# Fitting an antibody to an HMA domain-containing protein

How can an antibody cover greasy side chains when charged ones lie among them? This site, on an HMA domain-containing protein from Bacteroidota, spreads isoleucines, leucines and acidic residues across strands, helices and loops. All structures and outcomes here are computed predictions, and none comes from an assay.

Target: MTPIIEIFQTNVDSESIAQTILTEINNLFPELVVNFDLEDCDRILRLVTPSYDFVPKVSAILVDSGYQCEVLPDDISY

Starting antibody Fv: VH: EVQLVQSGAEVKKPGASVKVSCKASGYTFTEDSMYWVRQAPGQGLEWIGEIVPYNGYTNFNEKFKSRATLTVDTSTSTAYLELSSLRSEDTAVYYCARGFYFEYWGQGTLVTVSS VL: DIQMTQSPSSLSASVGDRVTITCKASQNVYNYLAWFQQKPGKAPKGLIYSATTLESGVPSRFSGSGSGTDFTLTISSLQPEDFATYYCQQSRNLPITFGQGTKVEIK

The two are predicted to dock like this:
């Protein structure tokens, strides 16, 4: 299987909130590899996933917790 | 300022193992991922794998998965690549890099494998 | 694995020339494409990420274009310090892969 990399823009701006979100994602989906880059102005979340099916599930975790989460290839990097 | 400082050059015999270190400073080590890339003399760049420091999760190029081990020591902000069962074709400069866009690179570590 | 194929493998050009290097991916990588410069004995240096975005501190004579499978790095007016090897990289799928490189020599 060829894992895919997806990058999300978020508004997560706290290391403690980021670690809480990462822990929740890893508990629910232990096969995913995720981390934040909070120094980036877009507060980027990087996801390595075996399937595109996980992309909306990961974004839903952030949105349901009250944070913004948008897949970046359509919107930004410019 | 972000800095990645790697351990010094190594000379190894076939069948041995090598462990390269990459000490990070100037950022929150548990954020981001650490990448390992190698370059054989006169050749291009080859991605070996990556590690996420906060939980130790890894992804590997399948070519290296059976022989490569990636670890971190968060107390010293240091990442390690260990490559076992070395062959002459493993002779290369080994780089650590970080940033989701590979913004920061270590200086490289030459590993020479010769009988 | 996604194969990244660069053209040409090498070129010679004069200071002031416009240089174009192409990179083709064996499948759609969207805009998950970066360009790196490497001088002899040095680590690679990022030039462009997300196909078109210049890294901080990179001269404006460098530009990237393309999306999907076909990408171009352009140096609008070649300078002596641009003598180097250039690599494209896709980061859409694991393993992350690089093109074979394009060596730019100054006449």
């Amino acid at each position: 299987m060829t894992p895919i990399i997806e990058i999300f823009q978020t508004n997560v701006d706290s290391e403690s909130i980021a670690q809480t979100i990462l822990t929740e994602i890893n508990n629910l989906f232990p096969e995913l590899v995720v981390n934040f880059d909070l120094e980036d102005c877009d507060r980027i979340l990087r996801l390595v996933t075996p399937s595109y099916d996980f992309v909306p599930k990961v974004s839903a975790i952030l949105v349901d917790s009250g944070y913004q989460c948008e897949v970046l290839p359509d919107d930004i990097s410019y | 300022e972000v800095q990645l400082v790697q351990s010094g050059a190594e000379v190894k015999k076939p069948g041995a193992s090598v462990k390269v270190s990459c000490k990070a400073s100037g950022y929150t080590f548990t954020e981001d991922s650490m990448y390992w890339v190698r370059q054989a003399p006169g050749q291009g760049l080859e991605w070996i794998g990556e590690i996420v420091p906060y939980n130790g999760y890894t992804n590997f190029n399948e070519k290296f998965k059976s022989r490569a081990t990636l670890t971190v020591d968060t107390s010293t902000s240091t990442a390690y690549l260990e490559l076992s069962s070395l062959r002459s074709e493993d002779t290369a400069v080994y780089y650590c890099a970080r940033g989701f866009y590979f913004e920061y690179w270590g200086q490289g570590t030459l590993v020479t494998v010769s009988s | 694995d996604i194969q990244m194929t660069q053209s040409p493998s090498s070129l010679s050009a004069s200071v002031g020339d416009r240089v174009t290097i192409t990179c083709k991916a064996s499948q759609n990588v969207y805009n998950y494409l970066a360009w790196f410069q490497q001088k002899p004995g040095k680590a690679p240096k990022g030039l462009i990420y997300s196909a078109t975005t210049l890294e901080s501190g990179v001269p404006s004579r460098f530009s990237g274009s393309g999306s999907g499978t076909d990408f171009t790095l352009t140096i609008s007016s070649l300078q002596p310090e641009d003598f180097a090897t250039y690599y494209c990289q896709q980061s859409r799928n694991l393993p992350i892969t690089f093109g074979q490189g394009t060596k730019v020599e100054i006449k």

Binder residues are marked HC (heavy chain) or LC (light chain), and unmarked residues are the target's. Numbering is sequential along each chain. Each variant is built on, and compared with, the best design so far.

## The light-chain flank and CDR-H3

Problem: What does the framework swap LC Y49S do?

Solution: It brings a large predicted loss. The tyrosine has no steady target contact, yet with serine the complex cannot be modelled reliably. Contacts do not explain this, though the ring may support nearby loops.

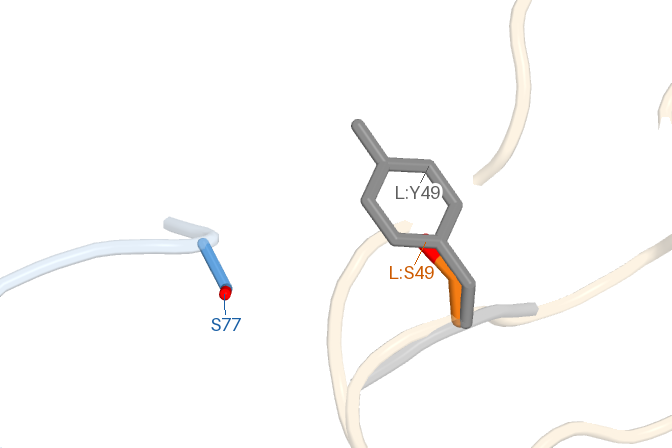
LC Y49S, overlaid on the earlier pose near S77, with the old side chain gray, the new one orange and the target blue. The close-ups each come from a single predicted structure, whose polar contacts are dashed; a bond that most other predictions lack is treated as absent in the text.

Problem: How does LC Y30G in CDR-L1 fare?

Solution: It outperforms in silico and is kept. The tyrosine has no lasting contact and glycine only grazes D74, but LC N31 now packs against D74 and HC F100 against I7. Removing the ring may let the loop settle closer.

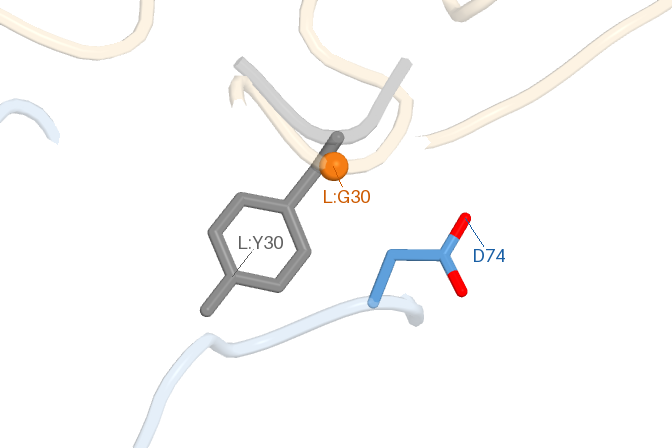
LC Y30G beside target D74.

Problem: What follows from LC Y32F in CDR-L1 with LC S91Q in CDR-L3?

Solution: Predicted binding is sharply reduced. LC Y32 lies against strand residues I5, E6 and I7 and hydrogen-bonds to the I7 backbone, while LC S91 only brushes I5. The variant has no dependable pose. Losing the tyrosine hydroxyl is a plausible cause, but this pair cannot isolate it.

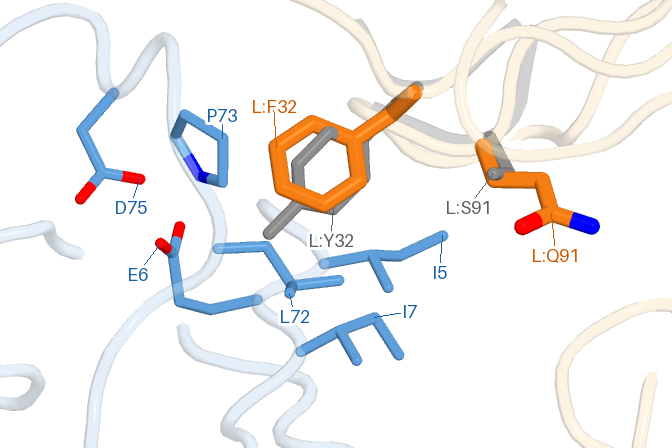
LC Y32F and LC S91Q, overlaid on the earlier pose near I5, E6, I7 and L72.

Problem: What happens with HC F100W in CDR-H3?

Solution: Predicted affinity is higher, and the swap is carried forward. Tryptophan keeps phenylalanine's packing on I7, D37 and I44, trading N35, F36, L45 and R46 for D40 and L72. Its backbone hydrogen-bonds to D37 and its side chain to D40. A broad ring with an NH donor probably suits this greasy patch edged with acids.

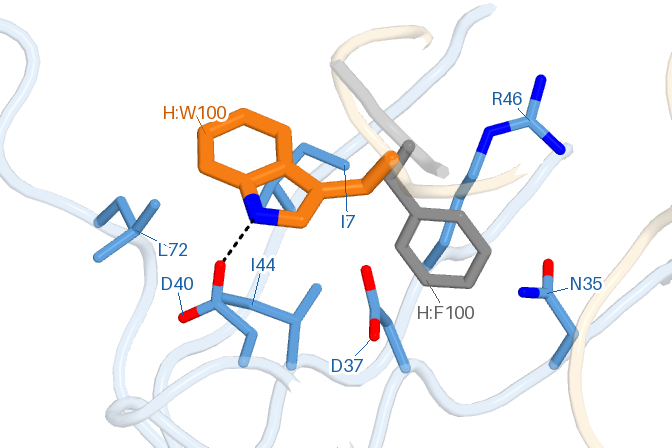
HC F100W among target I7, D37, D40, I44 and L72.

## The CDR-H1 side and the central strands

Problem: How do HC T30D in CDR-H1 and LC N28V in CDR-L1 compare?

Solution: The pair gives a predicted gain, and both stay. Neither old residue holds a steady contact, nor does the valine, and the aspartate sits near the like-charged E15. HC Y54 gains packing on Q19 and switches its hydrogen bond from N26 to T23, while HC D32 gains a backbone bond with F36. Any benefit seems indirect and cannot be assigned to either swap.

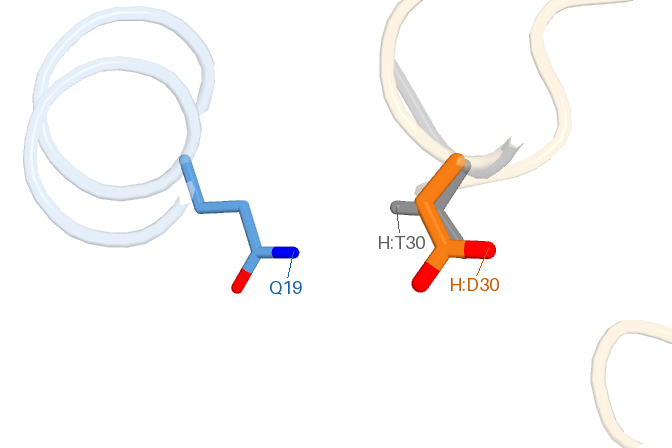
HC T30D with target Q19.

Problem: What does LC Y32F do alone?

Solution: It underperforms badly in silico, leaving no reliable pose. Phenylalanine keeps the ring but lacks the hydroxyl that bonds to the I7 backbone, suggesting that this bond anchors the light chain. The swap could by itself account for the loss seen alongside LC S91Q.

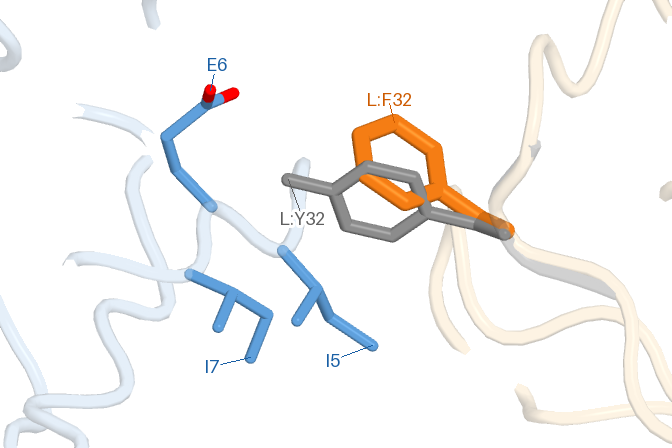
LC Y32F, overlaid on the earlier pose beside I5, E6 and I7.

Problem: What comes of HC W100Y with LC S91R?

Solution: This variant is expected to be a much weaker binder. Tyrosine keeps I7, I44 and the backbone bond to D37 and reaches R46, but loses D40 and L72. The arginine, like serine, scarcely meets I5, and LC Y32 loses its packing on I5 and E6. Either swap could contribute.

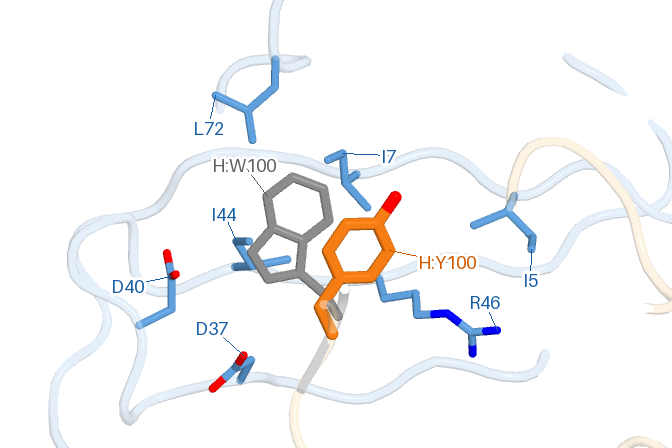
HC W100Y near target I7, D37, D40, I44, R46 and L72.

Problem: How does HC E31I in CDR-H1 fare with HC Y54F in CDR-H2?

Solution: Predicted binding is improved, and both are kept. Isoleucine removes a negative charge near E15 and gives up a hydrogen bond to Q19. It retains the backbone bond with F36 and extends packing from E15, Q19 and L22 to A18, F36 and L38. Phenylalanine stays on Q19 and L22 without the bond to T23. Less repulsion and a greasier fit against the helix may both help, though neither swap is isolated.

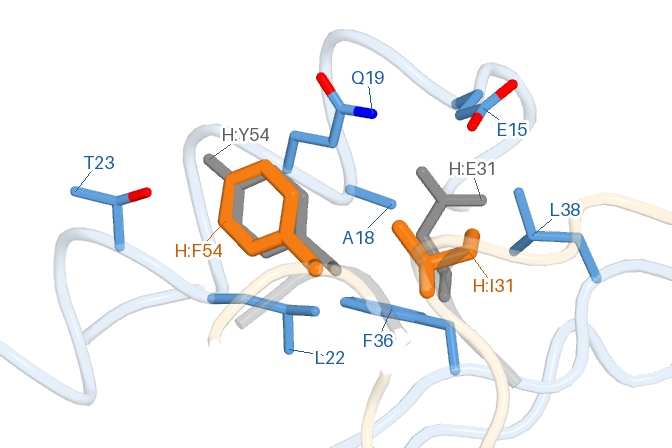
HC E31I and HC Y54F with target E15, A18, Q19, L22, T23, F36 and L38.

## CDR-L3 and the second loops of both chains

Problem: What do HC N59K in CDR-H2 and LC R92Y in CDR-L3 do together?

Solution: Predicted affinity is far lower. LC R92 forms two hydrogen bonds with the I5 backbone, another with Y52, and a salt bridge with E6, whereas HC N59 only skims V33 and V48. The pose shifts, and neither replacement holds a steady contact. Losing the arginine's network is the likelier cause, though the lysine may contribute.

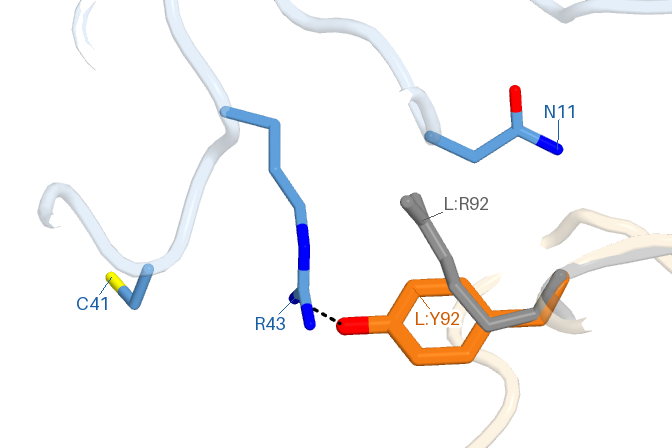
LC R92Y near target N11, C41 and R43, with the old binder overlaid on the new pose.

Problem: What about HC Y101F in CDR-H3 with LC S50R in CDR-L2?

Solution: Predicted binding is essentially unchanged, and neither is adopted. Both rings merely graze D40. Where serine has no steady contact, arginine packs on L72 and bonds to the P73 backbone, and LC R92 gains a salt bridge with D74. These added contacts bring no evident net benefit.

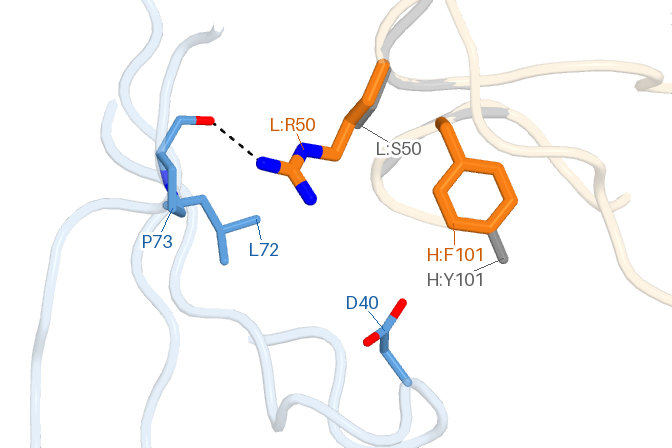
LC S50R and HC Y101F near target D40, L72 and P73.

Problem: How do HC E50G in CDR-H2 and LC T52S in CDR-L2 fare?

Solution: They give a predicted loss. Glycine removes the salt bridge to R46, and HC S33 stops packing on N35. LC position 52 has no steady contact either way, so the missing charge pair is the more probable explanation.

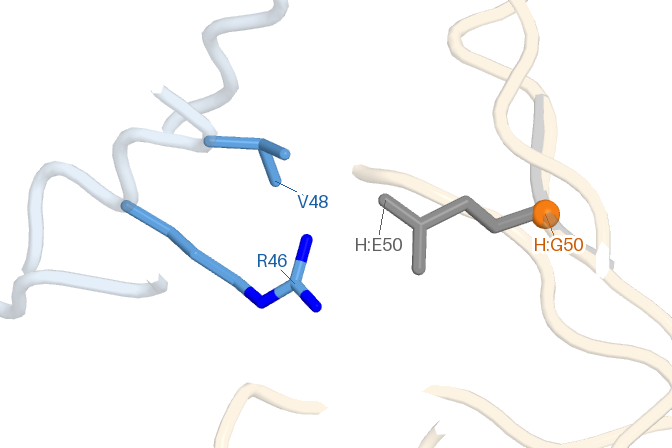
HC E50G beside target R46 and V48.

Problem: What is the effect of LC S91Y?

Solution: It performs about equally in silico and is set aside. Like serine, tyrosine hardly reaches I5. LC Y32 gains a hydrogen bond to E6, while HC W100 loses its backbone bond to D37. Bulk alone appears tolerable here.

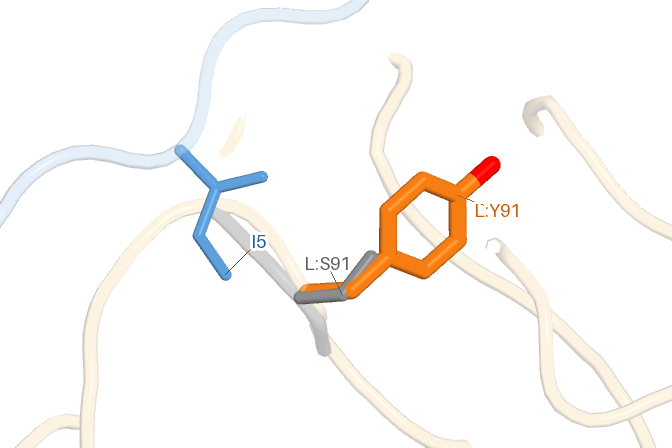
LC S91Y beside target I5.

Problem: What happens when HC W100Y joins LC N93H in CDR-L3?

Solution: The variant is expected to be a weaker binder. Tyrosine again loses D40 and L72. Histidine only brushes T2 through I5, giving up asparagine's packing on T2 and bond to the P3 backbone. Both variants with HC W100Y lose ground, which points toward tryptophan, though each carries a second swap.

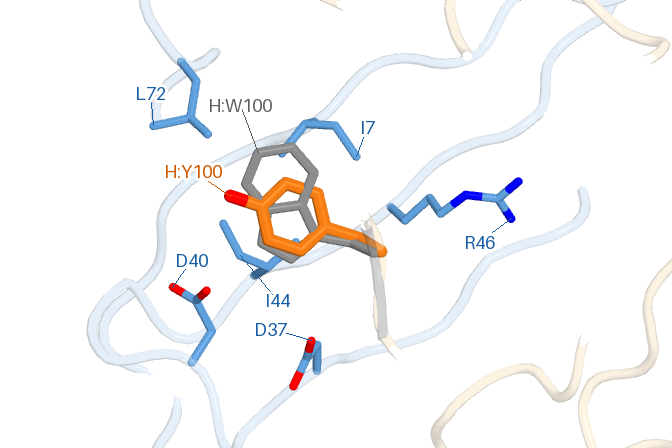
HC W100Y near target I7, D37, D40, I44, R46 and L72.

Problem: How does HC Y57E in CDR-H2 with LC S50Y compare?

Solution: Predicted affinity is about the same, so neither is kept. Glutamate retains packing on V33 but loses N26. The new tyrosine, unlike serine, packs on L72 and P73 and bonds to both backbones. The changes may offset each other, or both may matter little.

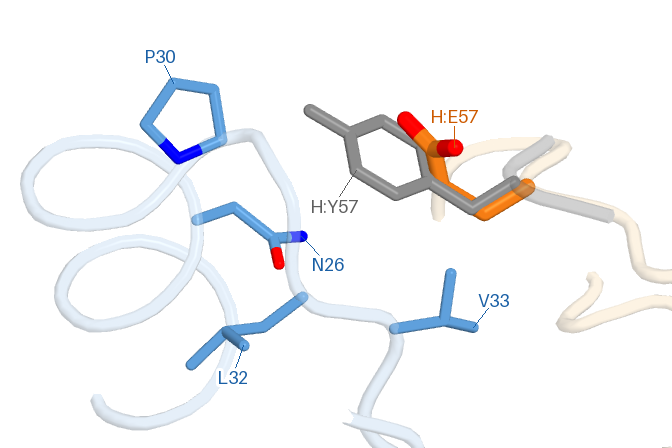
HC Y57E near target N26, P30, L32 and V33.

## The helix face and the N-terminal strand

Problem: What follows from HC S33D in CDR-H1 with LC L94H in CDR-L3?

Solution: The predicted loss is large. Aspartate still packs on N35 but trades serine's hydrogen bond there for a salt bridge with R46. Histidine keeps leucine's backbone bond with P3 and packing on P3, I5 and V48, and also bonds to R46. Packing by HC I31 on A18 and HC D32 on F36 disappears. The new bonds may not repay the cost of burying polar groups, but the swaps cannot be separated.

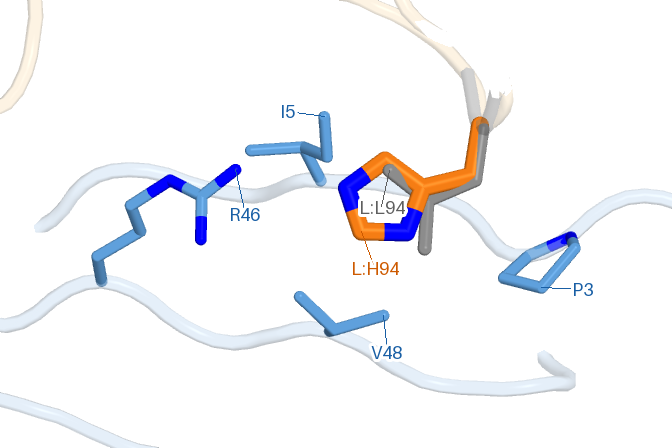
LC L94H among target P3, I5, R46 and V48.

Problem: What does HC I31T do?

Solution: Predicted binding holds roughly level, and isoleucine stays. Threonine keeps A18, Q19, L22 and the backbone bond with F36, but loses packing on E15, F36 and L38. That extra packing seems dispensable, so the earlier gain may owe more to removing the charge, or to HC Y54F.

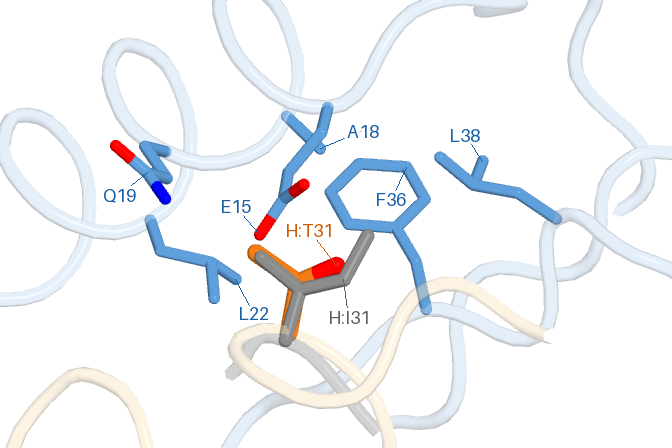
HC I31T with target E15, A18, Q19, L22, F36 and L38.

Problem: How does LC N93I fare?

Solution: There is no clear predicted gain or loss, and asparagine stays. Isoleucine keeps the packing on T2 without the bond to the P3 backbone. That bond therefore looks optional, which casts further suspicion on HC W100Y in its pairing with LC N93H.

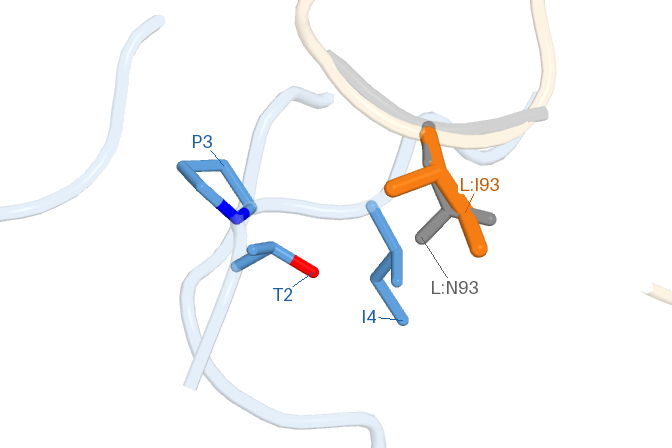
LC N93I beside target T2, P3 and I4.

## What this target wants

The best design overall carries HC T30D, E31I, Y54F and F100W, with LC N28V and Y30G. Its interface is confidently modelled, and it far outperforms the start in silico.

Final design: VH: EVQLVQSGAEVKKPGASVKVSCKASGYTFDIDSMYWVRQAPGQGLEWIGEIVPFNGYTNFNEKFKSRATLTVDTSTSTAYLELSSLRSEDTAVYYCARGWYFEYWGQGTLVTVSS VL: DIQMTQSPSSLSASVGDRVTITCKASQVVGNYLAWFQQKPGKAPKGLIYSATTLESGVPSRFSGSGSGTDFTLTISSLQPEDFATYYCQQSRNLPITFGQGTKVEIK

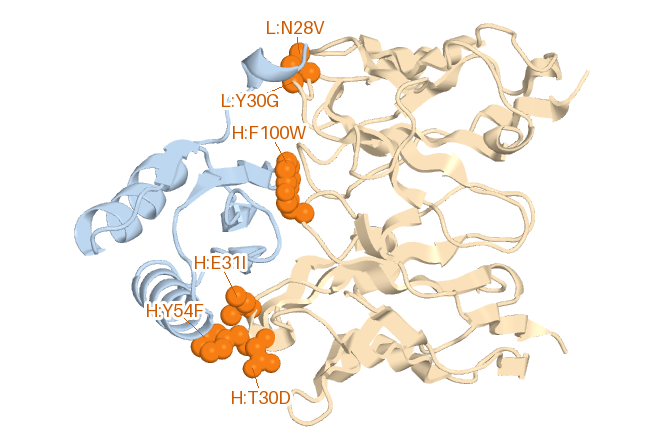
The whole final complex, with the target pale blue, the binder pale orange and side chains that differ from the start as orange spheres.

The predictions most clearly favor tyrosine at LC 32, bonding to the I7 backbone, and tryptophan at HC 100, covering I7, I44 and L72 while bonding to D40. They also favor keeping LC Y49, despite its lack of steady contact, and glycine at LC 30.

Paired swaps give less certain support to arginine at LC 92 for E6 and the I5 backbone, glutamate at HC 50 for R46, serine at HC 33 for N35, and leucine at LC 94 for P3, I5 and V48. Against the helix, the models favor an uncharged residue at HC 31 together with phenylalanine at HC 54.

They argue against stripping the LC Y32 hydroxyl, shrinking HC W100, breaking the salt bridges to E6 and R46, or crowding more polar groups around R46. Extra contacts from LC 50 bring no net predicted gain in the pairs tried.